Biochemist: The target is a FERM domain-containing protein from a Bacteroidota bacterium: MVTHSKDFEAEVRQGWFSVRRFVKDHHGKRPDLTAVLLLIGLNEVSHASESPSKEEIVDLIHVGTCTSLSIGEHYVLKQKDNQDWPHFELDKPLPSFESMRTQETYLKYYVIQYFKSKHYISDND

The starting nanobody, numbered sequentially along its chain, is: EVQLVESGGGLVQAGESLRLSCAASGSLFIILAMGWYRQPPGKQREGVAAIYSDDSTEYAESVKGRFAISKANAKNTVYLQMNSLRPEDTAVYYCKVRDFVGAYWGQGTQVTVSS

The predicted pose of the binder on its target:
């Protein structure tokens, strides 16, 4: 069961604040984690519908999640299909988490790394 | 690892009701969608009903007004109330759960509606 150190939690808290500020500055309101994952998915799927269906929104959130976790090598982009949609495969097993909060912190860490990799937020904190 | 356990299937007469349930357990992230699919004999699997995290629902046209999907978030459980059953509703019914990282399918439960 994974638990996080106080230093790791503080790092994620600081980075998450920066992510939320970036999104607020560019989209007008502060997002929750699900909204940020959707934005990552939209960034990675260039031909996504202007008015995605509920199923397409779930698909896009999945893309955002797998893209973020691929930075930690948990998922690997296997291929893009004939619609240029990315398909991921689980490579490195995800940890077992003590709680939903512990799981969310872990995912936020990789969302933060995604934003750093895109130069949306500073690498230096 | 995520497990889905379906229950509530069986044999009923036309016009009767059944209630299916599907409980998800294991290492789930936040659930985004839960739903029911069915595979009639000799046909391809088709969507029946879906419920999303915002409680919005979608139904196949053939079941609107007869079937109702619902969920119990505290139990990670989705239900399908099937009323006014017809022989055409005969199928193996599968639940599907989608979270942040994946999609998971149940093993299926047989529903048979006789005349």
């Amino acid at each position: 069961m994974v638990t996080h150190s106080k230093d790791f939690e503080a790092e994620v808290r600081q980075g998450w604040f920066s992510v939320r500020r970036f999104v607020k500055d560019h989209h007008g309101k502060r997002p929750d984690l699900t909204a940020v994952l959707l934005l990552i998915g939209l960034n990675e799927v260039s031909h996504a519908s202007e008015s995605p269906s509920k199923e397409e929104i779930v698909d896009l959130i999945h893309v955002g999640t797998c893209t973020s976790l691929s930075i930690g090598e948990h998922y690997v982009l296997k291929q893009k299909d004939n619609q240029d949609w990315p398909h991921f495969e689980l490579d490195k097993p995800l940890p077992s988490f003590e709680s939903m909060r512990t799981q969310e912190t872990y995912l936020k860490y990789y969302v933060i790394q995604y934003f750093k990799s895109k130069h949306y937020i500073s690498d230096n904190d | 690892e995520v497990q889905l356990v379906e229950s509530g299937g069986g044999l009923v007469q036309a016009g009767e009701s059944l209630r299916l349930s599907c409980a998800a357990s294991g290492s789930l992230f936040i659930i985004l969608a839960m739903g029911w699919y069915r595979q009639p004999p000799g046909k391809q699997r088709e969507g029946v009903a879906a419920i999303y995290s915002d409680d919005s629902t979608e139904y196949a046209e053939s079941v609107k007004g007869r079937f109702a999907i619902s969920k119990a978030n505290a139990k990670n459980t989705v239900y399908l109330q099937m009323n006014s059953l017809r022989p055409e509703d005969t199928a193996v019914y599968y639940c599907k759960v989608r979270d942040f990282v994946g999609a998971y399918w149940g093993q299926g439960t047989q529903v048979t509606v006789s005349s």

Structural biologist: All structures and binding effects here are computed rather than measured.

Biochemist: What does D54W do in the binder's CDR2?

Structural biologist: Predicted binding is stronger, so this becomes the parent sequence. The aspartate formed a salt bridge with target K54, whereas tryptophan lies against K54, I57 and V58. Binder E58 now pairs with that lysine, and binder R98 with target E55. The mutant probably benefits from covering more nonpolar surface while another residue satisfies the charge.

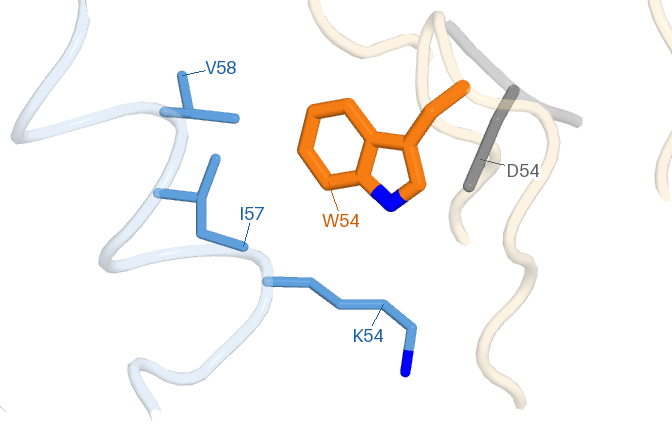
D54W beside target K54, I57 and V58, with the old side chain gray, the new one orange and target residues blue. Throughout, dashed lines are the polar contacts of just the one model drawn; the text goes by what most predictions agree on, which may be fewer bonds.

Biochemist: How about F29I in CDR1 with E58Y in CDR2?

Structural biologist: The pair is predicted to bind more weakly. Phenylalanine rested on target L94 and Q103, which the smaller isoleucine only grazes. Tyrosine gives up the salt bridge to target K54 and finds no lasting partner. Either change could be responsible.

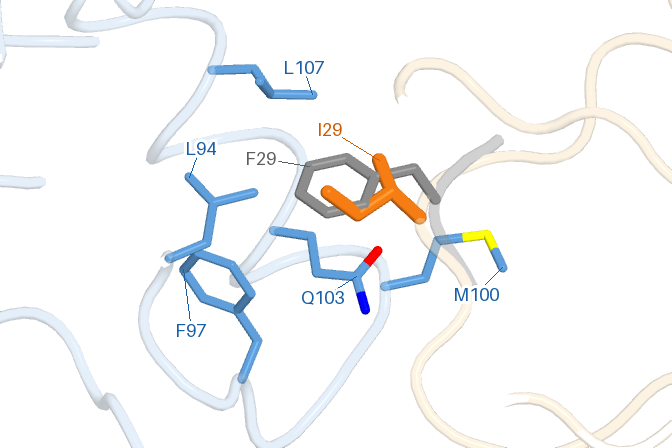
F29I with target L94, F97, M100, Q103 and L107.

Biochemist: And A33V in CDR1 with S56E in CDR2?

Structural biologist: That is a predicted loss. Valine sits more snugly against target V58 than alanine did, and glutamate touches target K54 as serine did, without forming a salt bridge. However, binder Y52 loses its hydrogen bond and packing with target E55, which may outweigh the added contact.

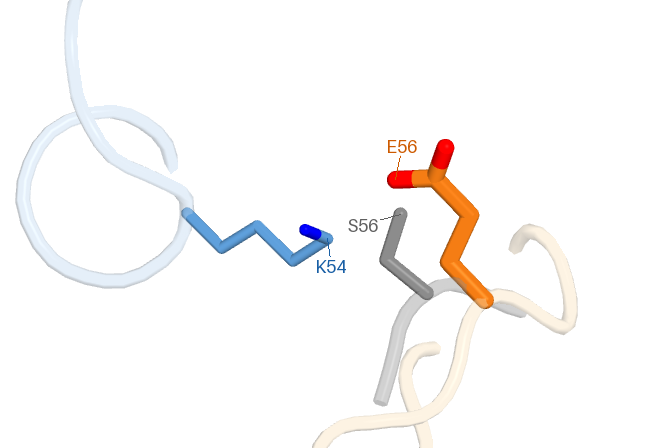
S56E next to target K54.

Biochemist: What comes of Y52F in CDR2 with F100Y in CDR3?

Structural biologist: The modelled interaction gets stronger, and both mutations enter the parent sequence. F52 gives up the hydrogen bond to target E55 but still lies against K54, E55 and V58. At binder position 100, the ring stays among the target's helical residues T34, L37, I61, T65 and L107, loses touch with L33, and adds a hydrogen bond to T34. Tyrosine plausibly suits a greasy pocket containing a polar partner, though neither mutation is seen alone.

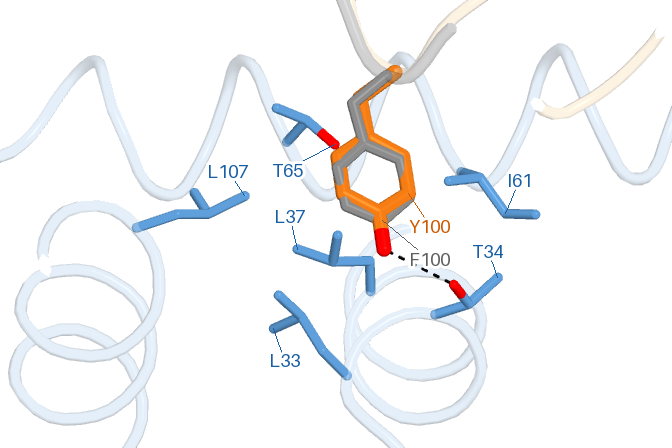
F100Y among target L33, T34, L37, I61, T65 and L107.

Biochemist: What about I30Y in CDR1 with Y100N?

Structural biologist: Predicted binding is much weaker. Binder I30 leaned on target M100, while tyrosine only brushes T34, Q103 and E104. Asparagine hydrogen-bonds to target T65 but loses the ring's contacts with T34, L37, I61 and L107, probably leaving the pocket underfilled.

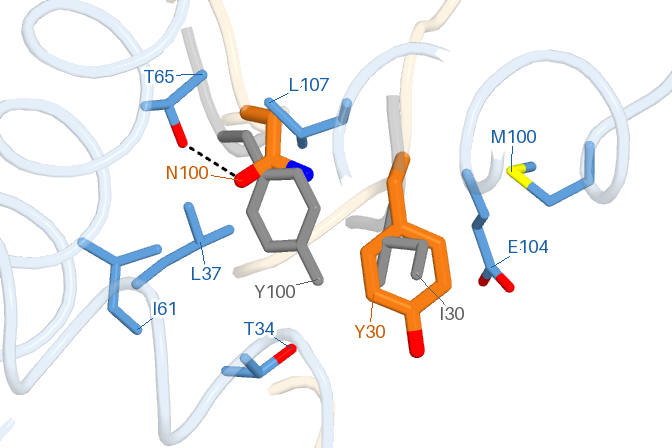
Y100N and I30Y with target T34, L37, I61, T65, M100, E104 and L107.

Biochemist: How does S56F with Y100H fare?

Structural biologist: It is computed to be highly unfavorable. Phenylalanine touches target K54 but cannot keep serine's hydrogen bond to it. Histidine, smaller and more polar than tyrosine, bonds to target T65 without reaching the rest of the pocket. Binder R98 also loses its salt bridge to target E55, so there are several possible causes.

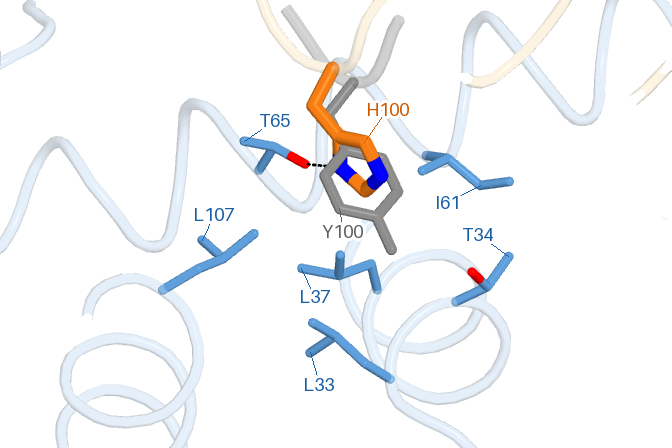
Y100H with target L33, T34, L37, I61, T65 and L107.

Biochemist: What does G102D do in CDR3?

Structural biologist: This mutant is predicted to bind more weakly. Both residues make only glancing contact with target H62, so local contacts don't explain it. Farther off, binder L28 loses its backbone hydrogen bond to target Q103, and binder I30 leaves target M100. Replacing a flexible glycine may shift how the loops sit.

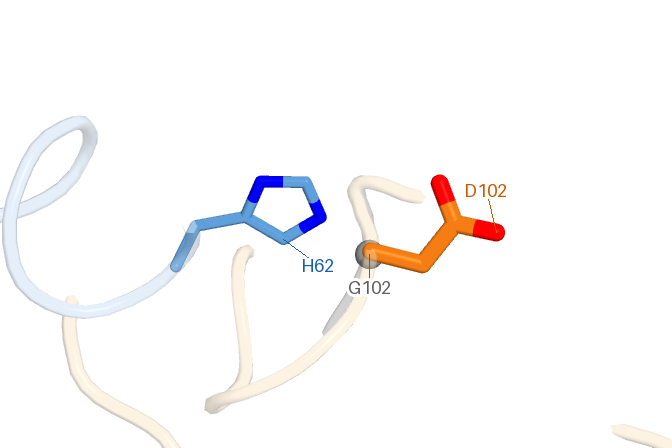
G102D near target H62.

Biochemist: And I30D combined with F52N?

Structural biologist: That brings a large predicted loss. The parent sequence has I30 against target M100 and F52 against target K54, E55 and V58. Making both polar may remove too much hydrophobic contact, but the mutant has no reliable docked arrangement, so its contacts are unknown.

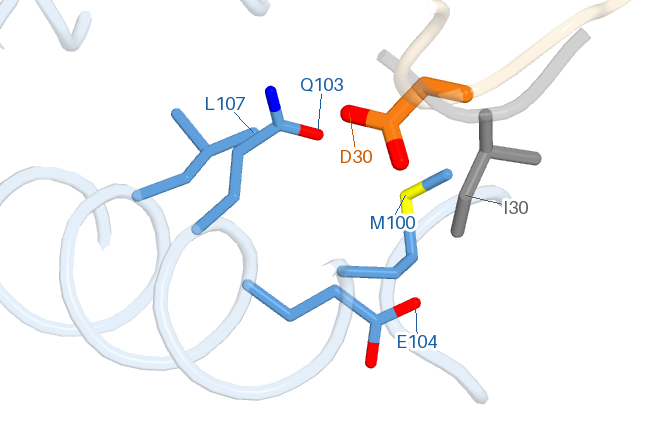
I30D, overlaid on the parent sequence's pose, with target M100, Q103, E104 and L107.

Biochemist: What happens with W54D plus V101T in CDR3?

Structural biologist: There is a predicted gain, making this the parent sequence. The restored aspartate trades tryptophan's packing for a salt bridge with target K54, which binder E58 releases. Threonine keeps the backbone hydrogen bond to target H62 but loses valine's contact with Y75, on a target strand. Binder Y100 gains a backbone hydrogen bond to target T65, so CDR3 may be better seated. Tryptophan was favored earlier, so either the changed surroundings now suit aspartate or threonine makes up for the reversal.

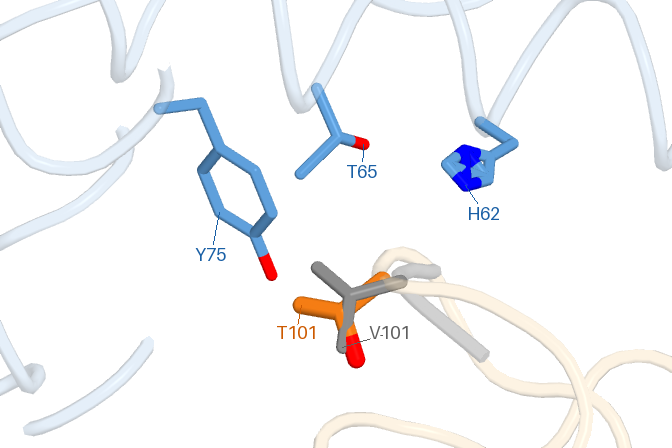
V101T with target H62, T65 and Y75.

Biochemist: How about L32P in CDR1 with R98N in CDR3?

Structural biologist: The modelled interaction gets far weaker. Binder L32 rested on target V58 and I61, and R98 formed salt bridges with target E55 and D59. Asparagine lacks the charge and reach for those, and proline may distort CDR1. This remains inference, since the mutant's placement on the target is uncertain.

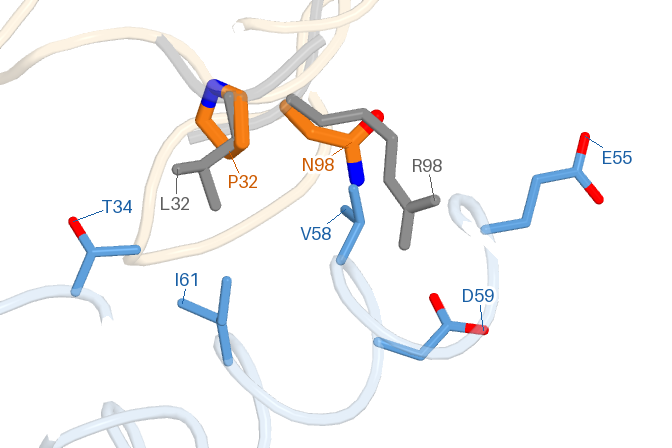
R98N and L32P with target T34, E55, V58, D59 and I61.

Biochemist: What of L28D in CDR1 with Y100E?

Structural biologist: Together they are computed to be very unfavorable. D28 keeps the backbone hydrogen bond to target Q103 and adds contact with F97. Glutamate retains target L37 and T65 but loses L33, T34, I61 and L107. A charge in this largely nonpolar pocket is probably costly, although L28D may contribute.

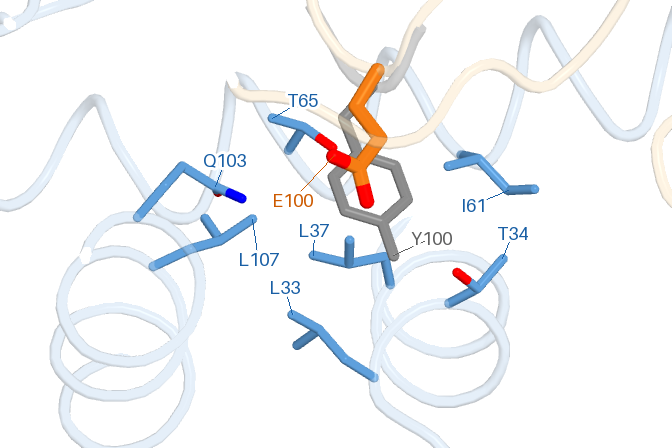
Y100E with target L33, T34, L37, I61, T65, Q103 and L107.

Biochemist: And Y100L with T101P?

Structural biologist: Predicted binding is far weaker. Proline preserves the backbone hydrogen bond to target H62 and adds contacts with T65 and Y75. Leucine, though hydrophobic, reaches only target L37 and T65, and has no hydroxyl for T34.

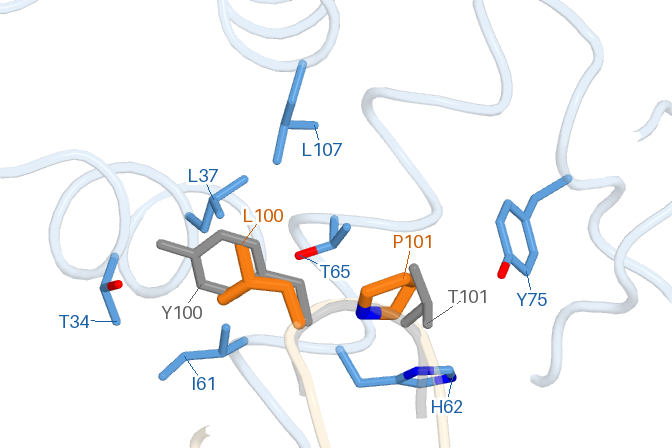
Y100L and T101P with target T34, L37, I61, H62, T65, Y75 and L107.

Biochemist: What does Y100L do alone?

Structural biologist: It is predicted to bind much more weakly, so proline isn't needed to explain the previous result. The backbone hydrogen bond to target T65 survives, but contacts with L33, T34, I61 and L107 vanish. Hydrophobicity alone seems insufficient without the ring's size and shape.

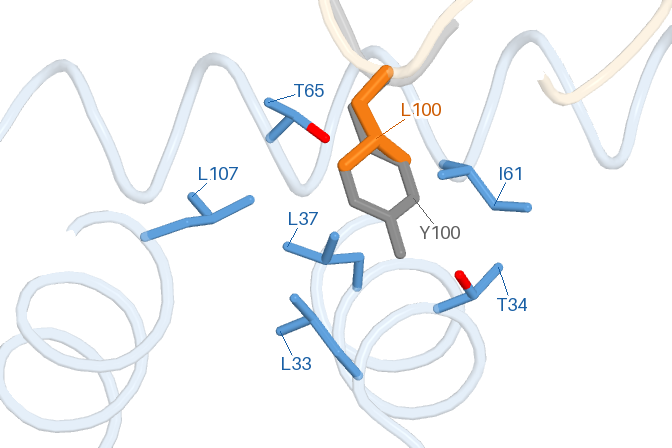
Y100L among target L33, T34, L37, I61, T65 and L107.

Biochemist: What about S27H in CDR1 with F52L?

Structural biologist: The predicted loss is large. Serine hardly met target Q103, while histidine reaches target S96 and F97. Leucine keeps phenylalanine's contact with target K54 but not E55, and binder R98 loses its salt bridge to E55 too. The ring may help organize that patch, though histidine's effect can't be separated.

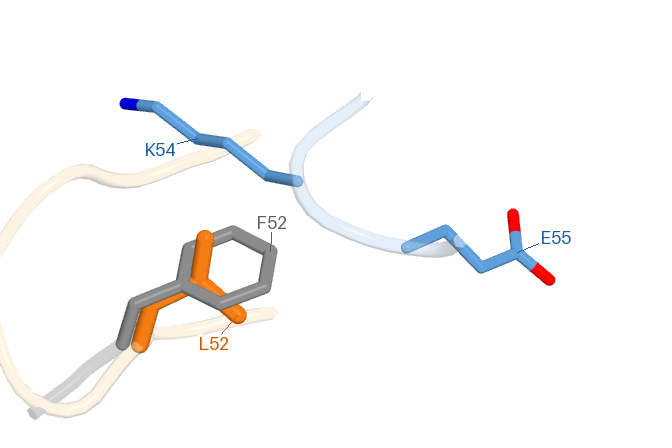
F52L beside target K54 and E55.

Biochemist: How does A33E with Y100R turn out?

Structural biologist: The modelled interaction gets much weaker. Glutamate replaces an alanine that skimmed the nonpolar target V58, and arginine replaces the ring that filled the pocket. Either charge could be hard to bury, but no dependable pose emerges to show this.

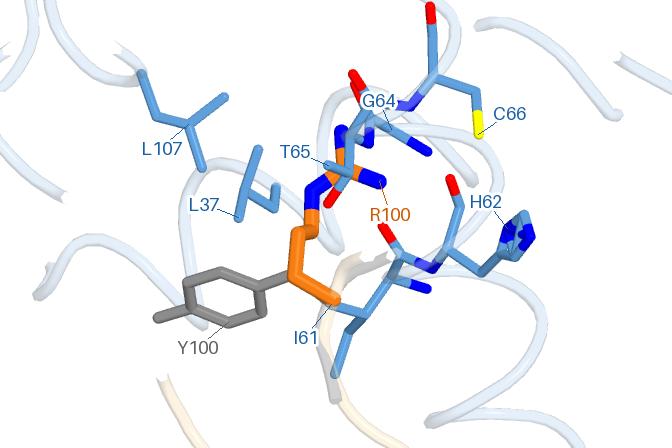
Y100R, overlaid on the parent sequence's pose, with target L37, I61, H62, T65 and L107.

Biochemist: And Y100N by itself?

Structural biologist: Predicted binding is weaker. Asparagine hydrogen-bonds to target T65, and its backbone to H62, but tyrosine's contacts with L33, T34, L37, I61 and L107 are gone. The loss is smaller than with leucine, perhaps because the polar bond partly compensates.

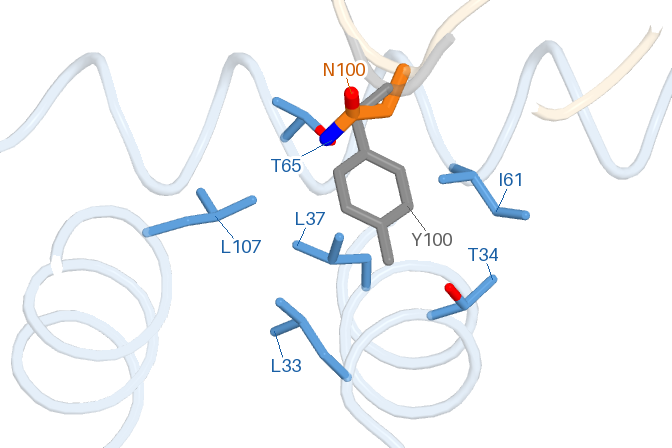
Y100N among target L33, T34, L37, I61, T65 and L107.

Biochemist: Which design comes out best overall?

Structural biologist: The one carrying Y52F, F100Y and V101T, with position 54 back to aspartate. It has a confidently modelled interface and is predicted to bind far more tightly than the starting nanobody: EVQLVESGGGLVQAGESLRLSCAASGSLFIILAMGWYRQPPGKQREGVAAIFSDDSTEYAESVKGRFAISKANAKNTVYLQMNSLRPEDTAVYYCKVRDYTGAYWGQGTQVTVSS

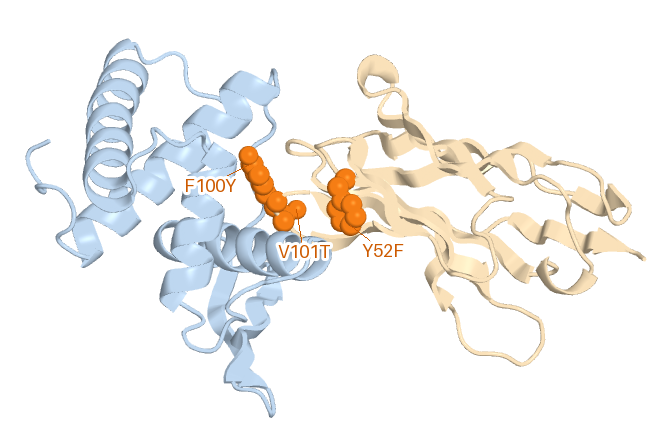
The final complex, with the target pale blue, the binder pale orange and side chains that differ from the start as orange spheres.

Biochemist: So what does this target want from a binder?

Structural biologist: The predictions favor a large aromatic residue at binder position 100, filling the pocket of target L33, T34, L37, I61, T65 and L107, with tyrosine also bonding to T34. Beside it, the backbone of threonine 101 holds target H62.

They also favor keeping arginine at binder position 98 for target E55 and D59, and an aromatic at 52 against target K54 and E55. Binder position 54 can meet that lysine through aspartate's charge or tryptophan's packing. In CDR1, hydrophobic F29 covers target Q103 and L107, L32 covers target V58 and I61, and the backbone of L28 bonds to Q103. Many of these preferences rest on paired mutations and are tentative.

The predictions argue against smaller or charged residues at binder position 100, aspartate in place of glycine 102, and combinations that strip away the hydrophobic contacts or the arginine's salt bridges.